The target was bacterial Peptidase M15A.

Target sequence: MSLIEYKLKSAWPKSRYPNISFDEWACSHSGRCVVDKDFLDRLQALRTKLGFPLIITSGYRSETHPVEAKKKKLGAHTTGKAVDIKISGAKAWELLMSCSEFGFTGIGLKQTGDMDSRFIHLDTMTEGEGFPRPWVWTY

Starting nanobody (VHH), numbered sequentially along the chain: QVQLVESGGGLVQPGGSLRLSCAASRSLSGIAYTGWYRQAPGKERESVASHRSGGSPKYADSVKGRFTISRDNAKNTVYLQMNSLKPEDTAVYYCTTAEVNSPYASWGQGTQVTVSS

In silico complex, binder last:
């Protein structure tokens, strides 16, 4: 079992994830913080390689999160194996050129509209979980 | 969303053949990914065959050379030809498809295949 729930912010493994906080990973709706260790290890490694902060706008989402509750089937964020990163321009290019090295095979692009709304979705979902991968899509 | 209905399952002896069909509720022209998965009792669901538009079909090692995925766009149907069936192939088989710009696959309800003497 690769999933771990951190019920207390003080239990967050800061030494393992020095650049990813409890607050930015926890579901913005429910406050629950569920981590897939393999996924978050890969995300930390990507962040370390890139050398600049990743602005995480969504990590784990509980089933009750408004975005997830609207779906007929639960999305990748409910597994702890997906992240949305606010990013554009040159930094987005650097992220995209590096992310496959760390096993991110699901790439969703929102690079239109207001700069504050632009992001890249990364995930490690698999075909066995019902996600065609590797895969790129646009929002 | 595409609705998928599998058919063609049943009971067959070892060494036999079956052809599974997966009827789609609308045109396959926007479908960039088709696949077949199976789940035996007490086991995790596993990929059996998949085909991405523009690429070659991929098969699990356990079925390579025995199974063939194909599709007929005129009939909006995806097929799995299963030859030289073994008792180990006994499972519920599921069809799946994904549209070009969707991160998600659609799934059918499954069809039972039983390989037994």
């Amino acid at each position: 079992m690769s999933l771990i729930e951190y019920k207390l912010k003080s239990a967050w493994p800061k030494s393992r994830y020095p650049n990813i906080s409890f607050d930015e990973w926890a579901c913005s709706h429910s406050g629950r913080c569920v981590v897939d260790k393999d996924f978050l290890d890969r995300l930390q490694a990507l962040r370390t390689k890139l050398g600049f902060p990743l602005i995480i706008t969504s990590g784990y989402r509980s089933e009750t999160h408004p975005v997830e509750a609207k779906k007929k089937k639960l999305g990748a964020h409910t597994t702890g194996k997906a992240v949305d990163i606010k990013i554009s321009g040159a930094k987005a290019w650097e992220l995209l050129m590096s992310c496959s090295e760390f096993g991110f095979t699901g790439i969703g692009l929102k690079q239109t509209g207001d700069m504050d709304s632009r992001f890249i979705h990364l995930d490690t979902m698999t075909e066995g979980e019902g996600f065609p991968r590797p895969w790129v899509w646009t929002y | 969303q595409v609705q998928l209905v599998e058919s063609g399952g049943g009971l067959v002896q070892p060494g036999g053949s079956l052809r599974l069909s997966c009827a789609a509720s609308r045109s396959l022209s926007g479908i960039a990914y088709t696949g077949w998965y199976r789940q035996a009792p007490g086991k995790e669901r596993e990929s059996v065959a998949s085909h991405r538009s523009g690429g070659s079909p991929k098969y699990a090692d356990s079925v390579k050379g025995r199974f063939t995925i194909s599709r007929d766009n005129a009939k909006n149907t995806v097929y799995l030809q299963m030859n030289s069936l073994k008792p180990e192939d006994t499972a519920v088989y599921y069809c799946t498809t994904a549209e070009v710009n969707s991160p998600y696959a659609s799934w059918g309800q499954g069809t039972q295949v039983t390989v037994s003497s």

All structures and effects on binding described here were computed rather than measured, and may be mistaken.

The change P103I, in the binder's CDR3, was predicted to impair binding. In the starting design, P103 lay against target W137 while its backbone formed a hydrogen bond with target R133. With isoleucine there, the binder could not be placed reliably on the target. Isoleucine is also nonpolar, but it lacks the ring that restricts proline's backbone, so the loop may have depended on that restraint. The starting design remained the incumbent.

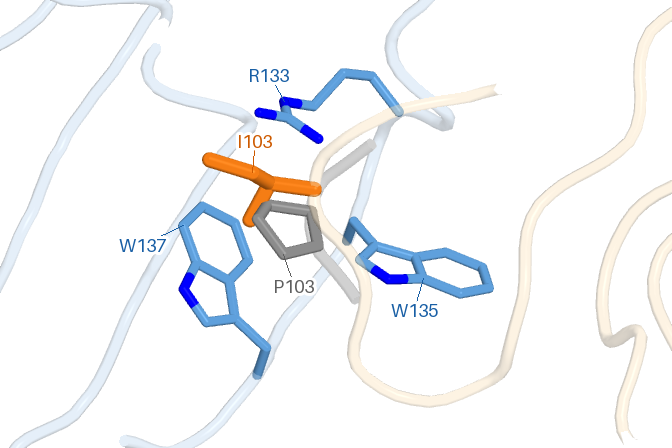
The P103I change near target R133, W135 and W137, with the old side chain in gray, the new one in orange and target residues in blue. These views use one predicted model apiece and draw its polar contacts as dashes; the text follows the consensus of the predictions, so the two can differ.

A variant carrying N101S was expected to be a weaker binder than the incumbent. In CDR3, N101 had formed hydrogen bonds with target T138, reaching its backbone as well as its side chain. The serine variant had no dependable binding geometry. An asparagine amide offers a donor and an acceptor on separate atoms, an arrangement that the shorter serine probably could not reproduce.

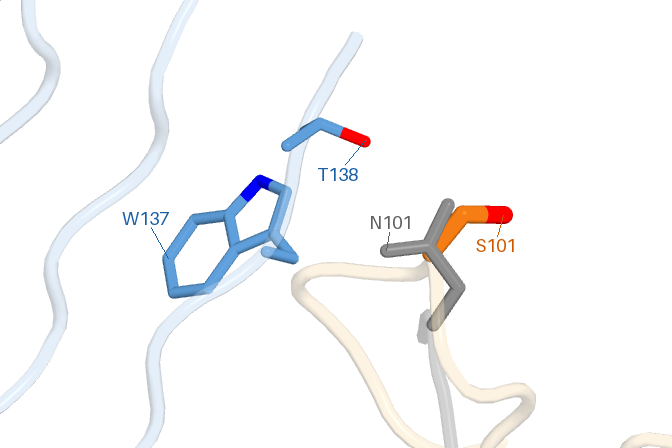
The N101S change, shown with target W137 and T138.

In CDR2, R52N was inferior by the score. Binder R52 had made a salt bridge with target E127 and a hydrogen bond to the backbone of target R133, whereas the variant's position on the target was uncertain. Asparagine is neutral and much shorter, which suggested that this site called for both positive charge and reach.

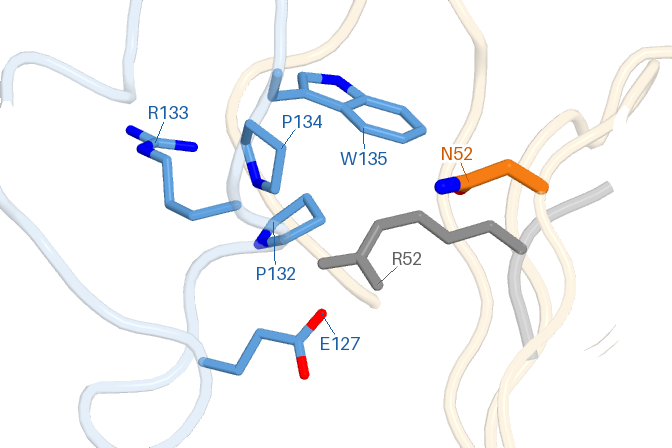
The R52N change among target E127, P132, R133, P134 and W135.

Replacing the CDR3 proline with a polar residue, P103N, was predicted to impair binding. No trustworthy arrangement emerged to show what became of the contacts with target R133 and W137. Since a polar and a nonpolar replacement had both fared poorly, proline's particular shape seemed more likely to matter than its hydrophobicity alone.

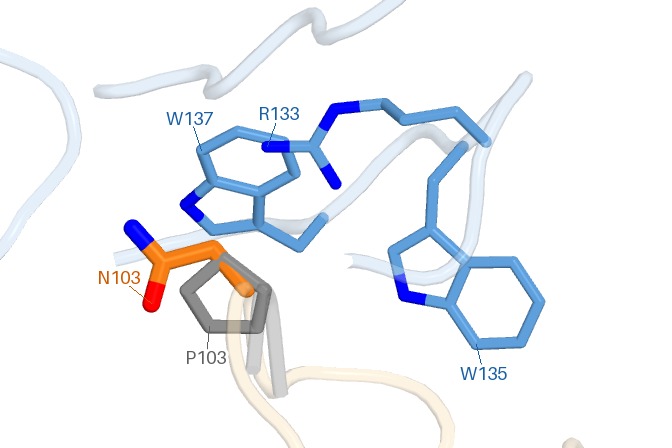
The P103N change beside target R133, W135 and W137.

Together, the CDR3 changes V100P, N101S and P103D gave a variant expected to bind more weakly. Binder V100 had only grazed target W135 and V136, while N101 had bonded to target T138 and P103 had engaged target R133 and W137. The altered loop could not be located on the target with confidence. N101S had already been unfavorable alone, as had other replacements of P103, so the effect of the new proline could not be separated out.

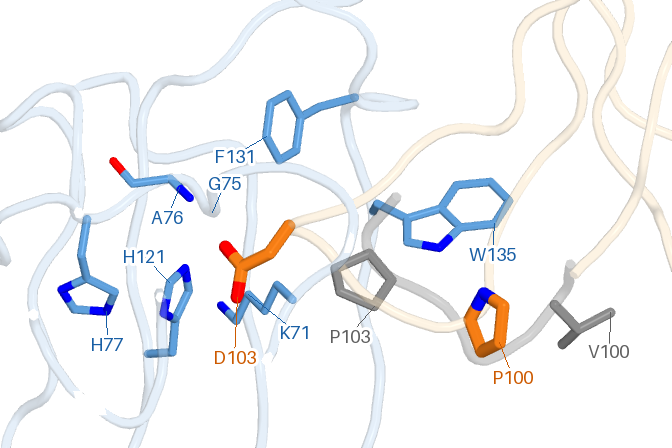
The P103D and V100P changes, with the variant laid onto the earlier design's pose, near target K71, G75, A76, H77, H121, F131 and W135.

By the score, N101E was inferior to the incumbent. The hydrogen bonds from binder N101 to target T138 gave way to a poorly defined complex. Glutamate is longer than asparagine, and its charged carboxylate cannot donate a hydrogen bond. Taken with the serine result, this pointed to a preference for the size and bonding pattern of asparagine.

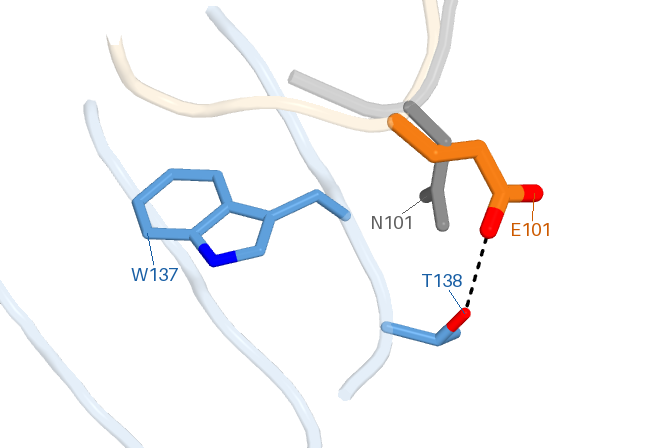
The N101E change next to target W137 and T138.

The CDR2 change G55L was predicted to improve binding, and this variant became the incumbent. Neither the glycine nor the leucine made a persistent contact with the target, but binder S50 gained a hydrogen bond to target E127. Leucine allows fewer backbone conformations than glycine and may have shifted CDR2 into a more suitable shape, although such an indirect effect was only an inference.

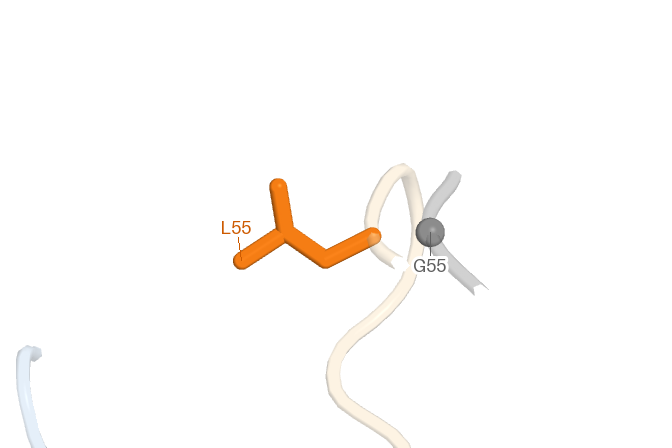
The G55L change, with no target residue near enough to be drawn.

Adding V100E in CDR3 produced a variant that was superior by the score, and the change was carried forward with G55L. Like the valine before it, E100 only skimmed target W135 and V136. Elsewhere, binder R52 lost its hydrogen bond to the backbone of target R133. A charged side chain may be comfortable at the watery rim of an interface, but the contacts did not explain the gain.

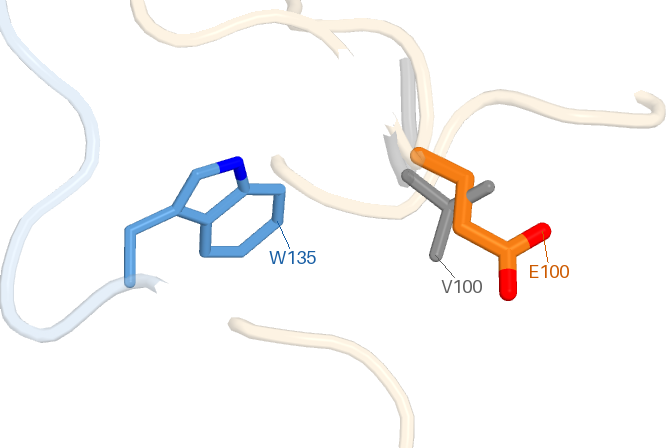
The V100E change, shown with target W135.

With S102I, the nanobody was expected to be a far weaker binder. S102, in CDR3, had formed a hydrogen bond to target W135 through its backbone, and the variant yielded no reliable complex. Isoleucine has the same backbone groups, but its bulky, branched side chain may have disfavored the loop conformation that presented them to the target.

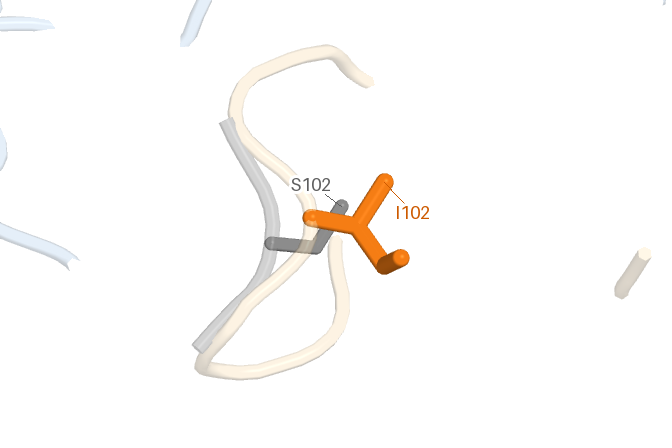
The S102I change, with no target residue within drawing distance.

The combination of Y33V in CDR1, S50F in CDR2 and P103G in CDR3 was predicted to impair binding severely. Binder Y33 had rested against target E127, P132 and W135, and both it and S50 had formed hydrogen bonds to E127. Binder P103 had still been engaged with target R133 and W137. Where the variant would sit was unclear. It removed the hydroxyls serving E127, the aromatic ring at position 33 and a restraint on CDR3, any of which could have contributed.

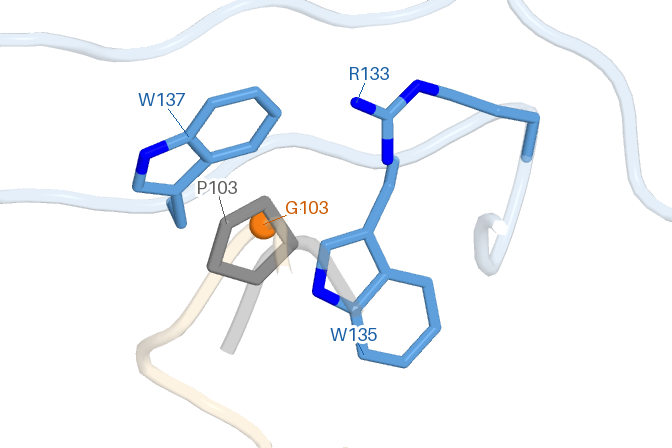
The P103G change near target R133, W135 and W137.

A variant combining R52K in CDR2 with E99D and A105L in CDR3 was expected to be a stronger binder, and it became the incumbent with all three changes retained. By this stage, binder R52 had been lying against target P134 and W135 without its original polar contacts. K52 restored the salt bridge to target E127 and the hydrogen bond to the backbone of target R133, and it also lay along R133 and W135. At binder position 99, aspartate made only glancing contact with target W135, as glutamate had.

Binder A105 had by then been just brushing target G130 and P132, whereas the larger L105 settled against G130, F131 and P132. Nearby, binder W107 lost its contact with target G130. Better charge pairing by lysine and fuller nonpolar contact by leucine were both plausible sources of the gain, but no variant isolated either.

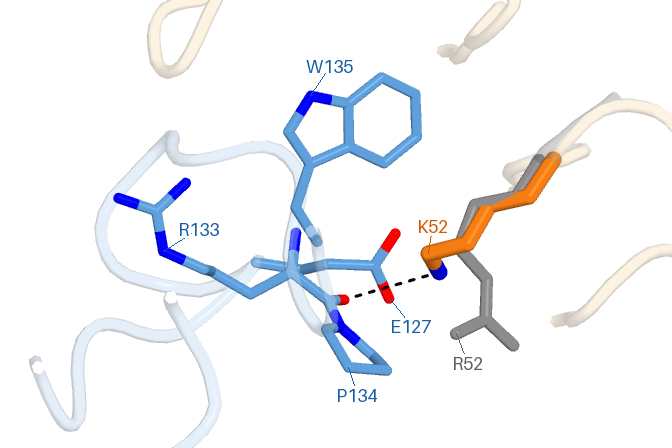
The R52K change among target E127, R133, P134 and W135.

Removing a CDR3 side chain through S102G gave a variant inferior by the score. Glycine preserved the backbone hydrogen bond to target W135, although binder K52 no longer lay against that tryptophan. Added flexibility may have made the loop more costly to order. Alongside the isoleucine result, this suggested that position 102 influenced loop shape and that small size alone was not enough.

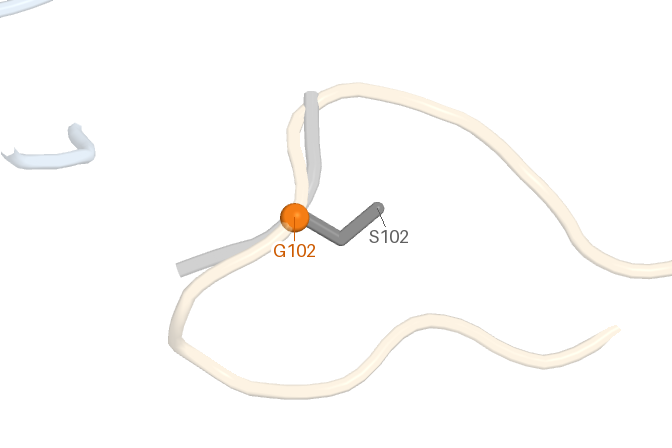
The S102G change, with no target residue close enough to appear.

Changing a continuous stretch of CDR3 with N101D, S102D and P103S was predicted to impair binding. D101 kept a hydrogen bond to target T138 but lost the one to its backbone, consistent with the loss of asparagine's amide donor. D102 retained the backbone bond to target W135, S103 maintained the contacts with target R133 and W137, and binder W107 again met target G130. Most contacts thus survived, even without the proline. The missing bond, a looser backbone or repulsion among the now consecutive acidic residues at binder positions 99 to 102 could each have been responsible.

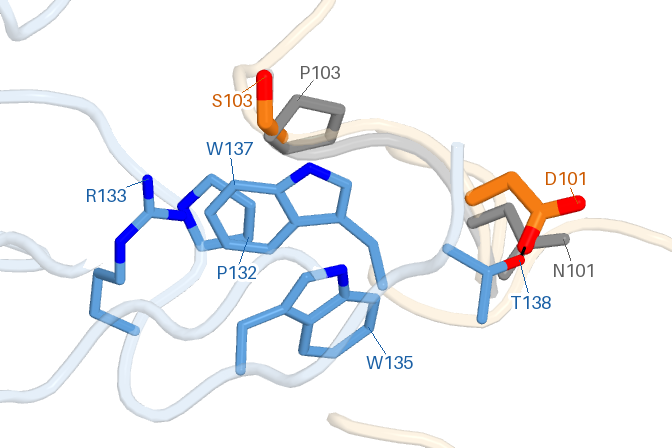
The P103S and N101D changes, shown with target P132, R133, W135, W137 and T138.

The CDR3 change L105R was far inferior to the incumbent by the score. Leucine had covered target G130, F131 and P132, and with arginine no credible placement of the binder was found. That patch is largely nonpolar, so a long, charged side chain would probably have had to shed water there with little compensation.

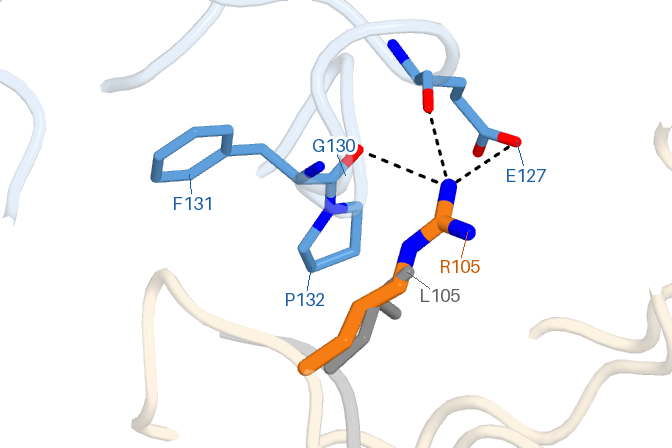
The L105R change near target E127, G130, F131 and P132.

In CDR1, Y33R was expected to make the nanobody a much weaker binder. The tyrosine had combined a hydrogen bond to target E127 with close contact against E127, P132 and W135, while the arginine variant had no well-determined binding mode. Although arginine can pair with glutamate, it apparently could not replace an aromatic ring fitted against proline and tryptophan.

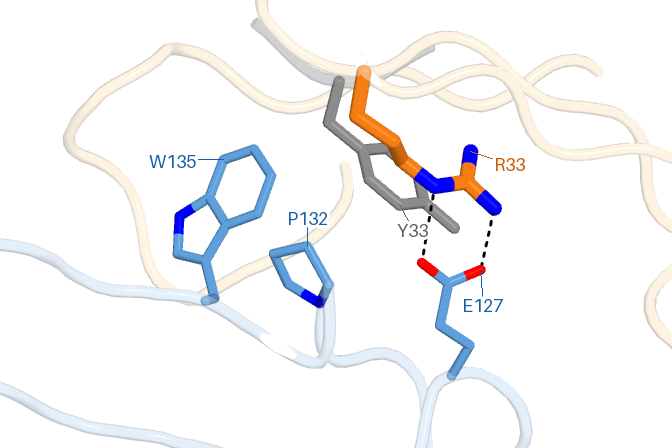
The Y33R change beside target E127, P132 and W135.

The best design overall carried R52K, G55L, E99D, V100E and A105L. It was far superior to the starting design by the score, and its interface was predicted with moderate confidence.

Final sequence: QVQLVESGGGLVQPGGSLRLSCAASRSLSGIAYTGWYRQAPGKERESVASHKSGLSPKYADSVKGRFTISRDNAKNTVYLQMNSLKPEDTAVYYCTTADENSPYLSWGQGTQVTVSS

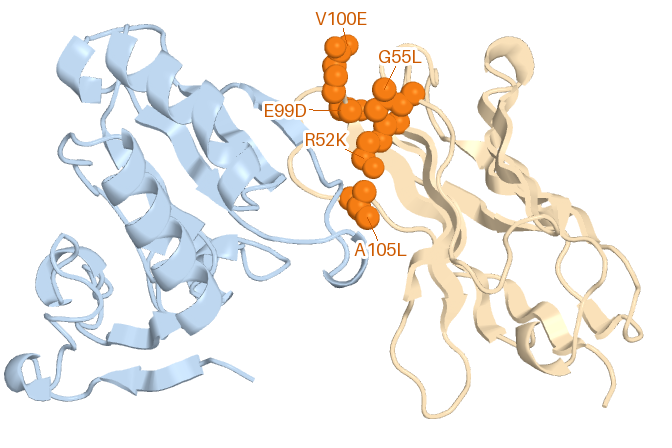
The whole final complex, with the target in pale blue, the binder in pale orange and the side chains that differ from the start as orange spheres.

The predictions favored a binder that surrounded target E127 with hydrogen-bond donors and positive charge. In the best design, binder K52 and K58 supplied salt bridges, Y33 and S50 supplied hydrogen bonds, and framework Y37 bonded to the glutamate's backbone. They also favored aromatic or aliphatic cover for the neighboring nonpolar surface, with binder A32 and Y33 against target W135, Y33 and A98 against target P132, and L105 across target G130 to P132. Binder Y104 lay against target F131 and bonded to target K71, though it was never varied.

Within the binder's CDR3, the preferred pattern was an asparagine at 101 for target T138, a serine at 102 with its backbone bonded to target W135, and a proline at 103 against target W137. Every variant that disturbed this stretch was predicted to bind less well, whereas leucine at 55 and glutamate at 100 each helped from outside the main contact area. The predictions argued against a short, neutral residue at binder position 52, either branched bulk or glycine at 102, and arginine in place of the tyrosine at 33 or the leucine at 105.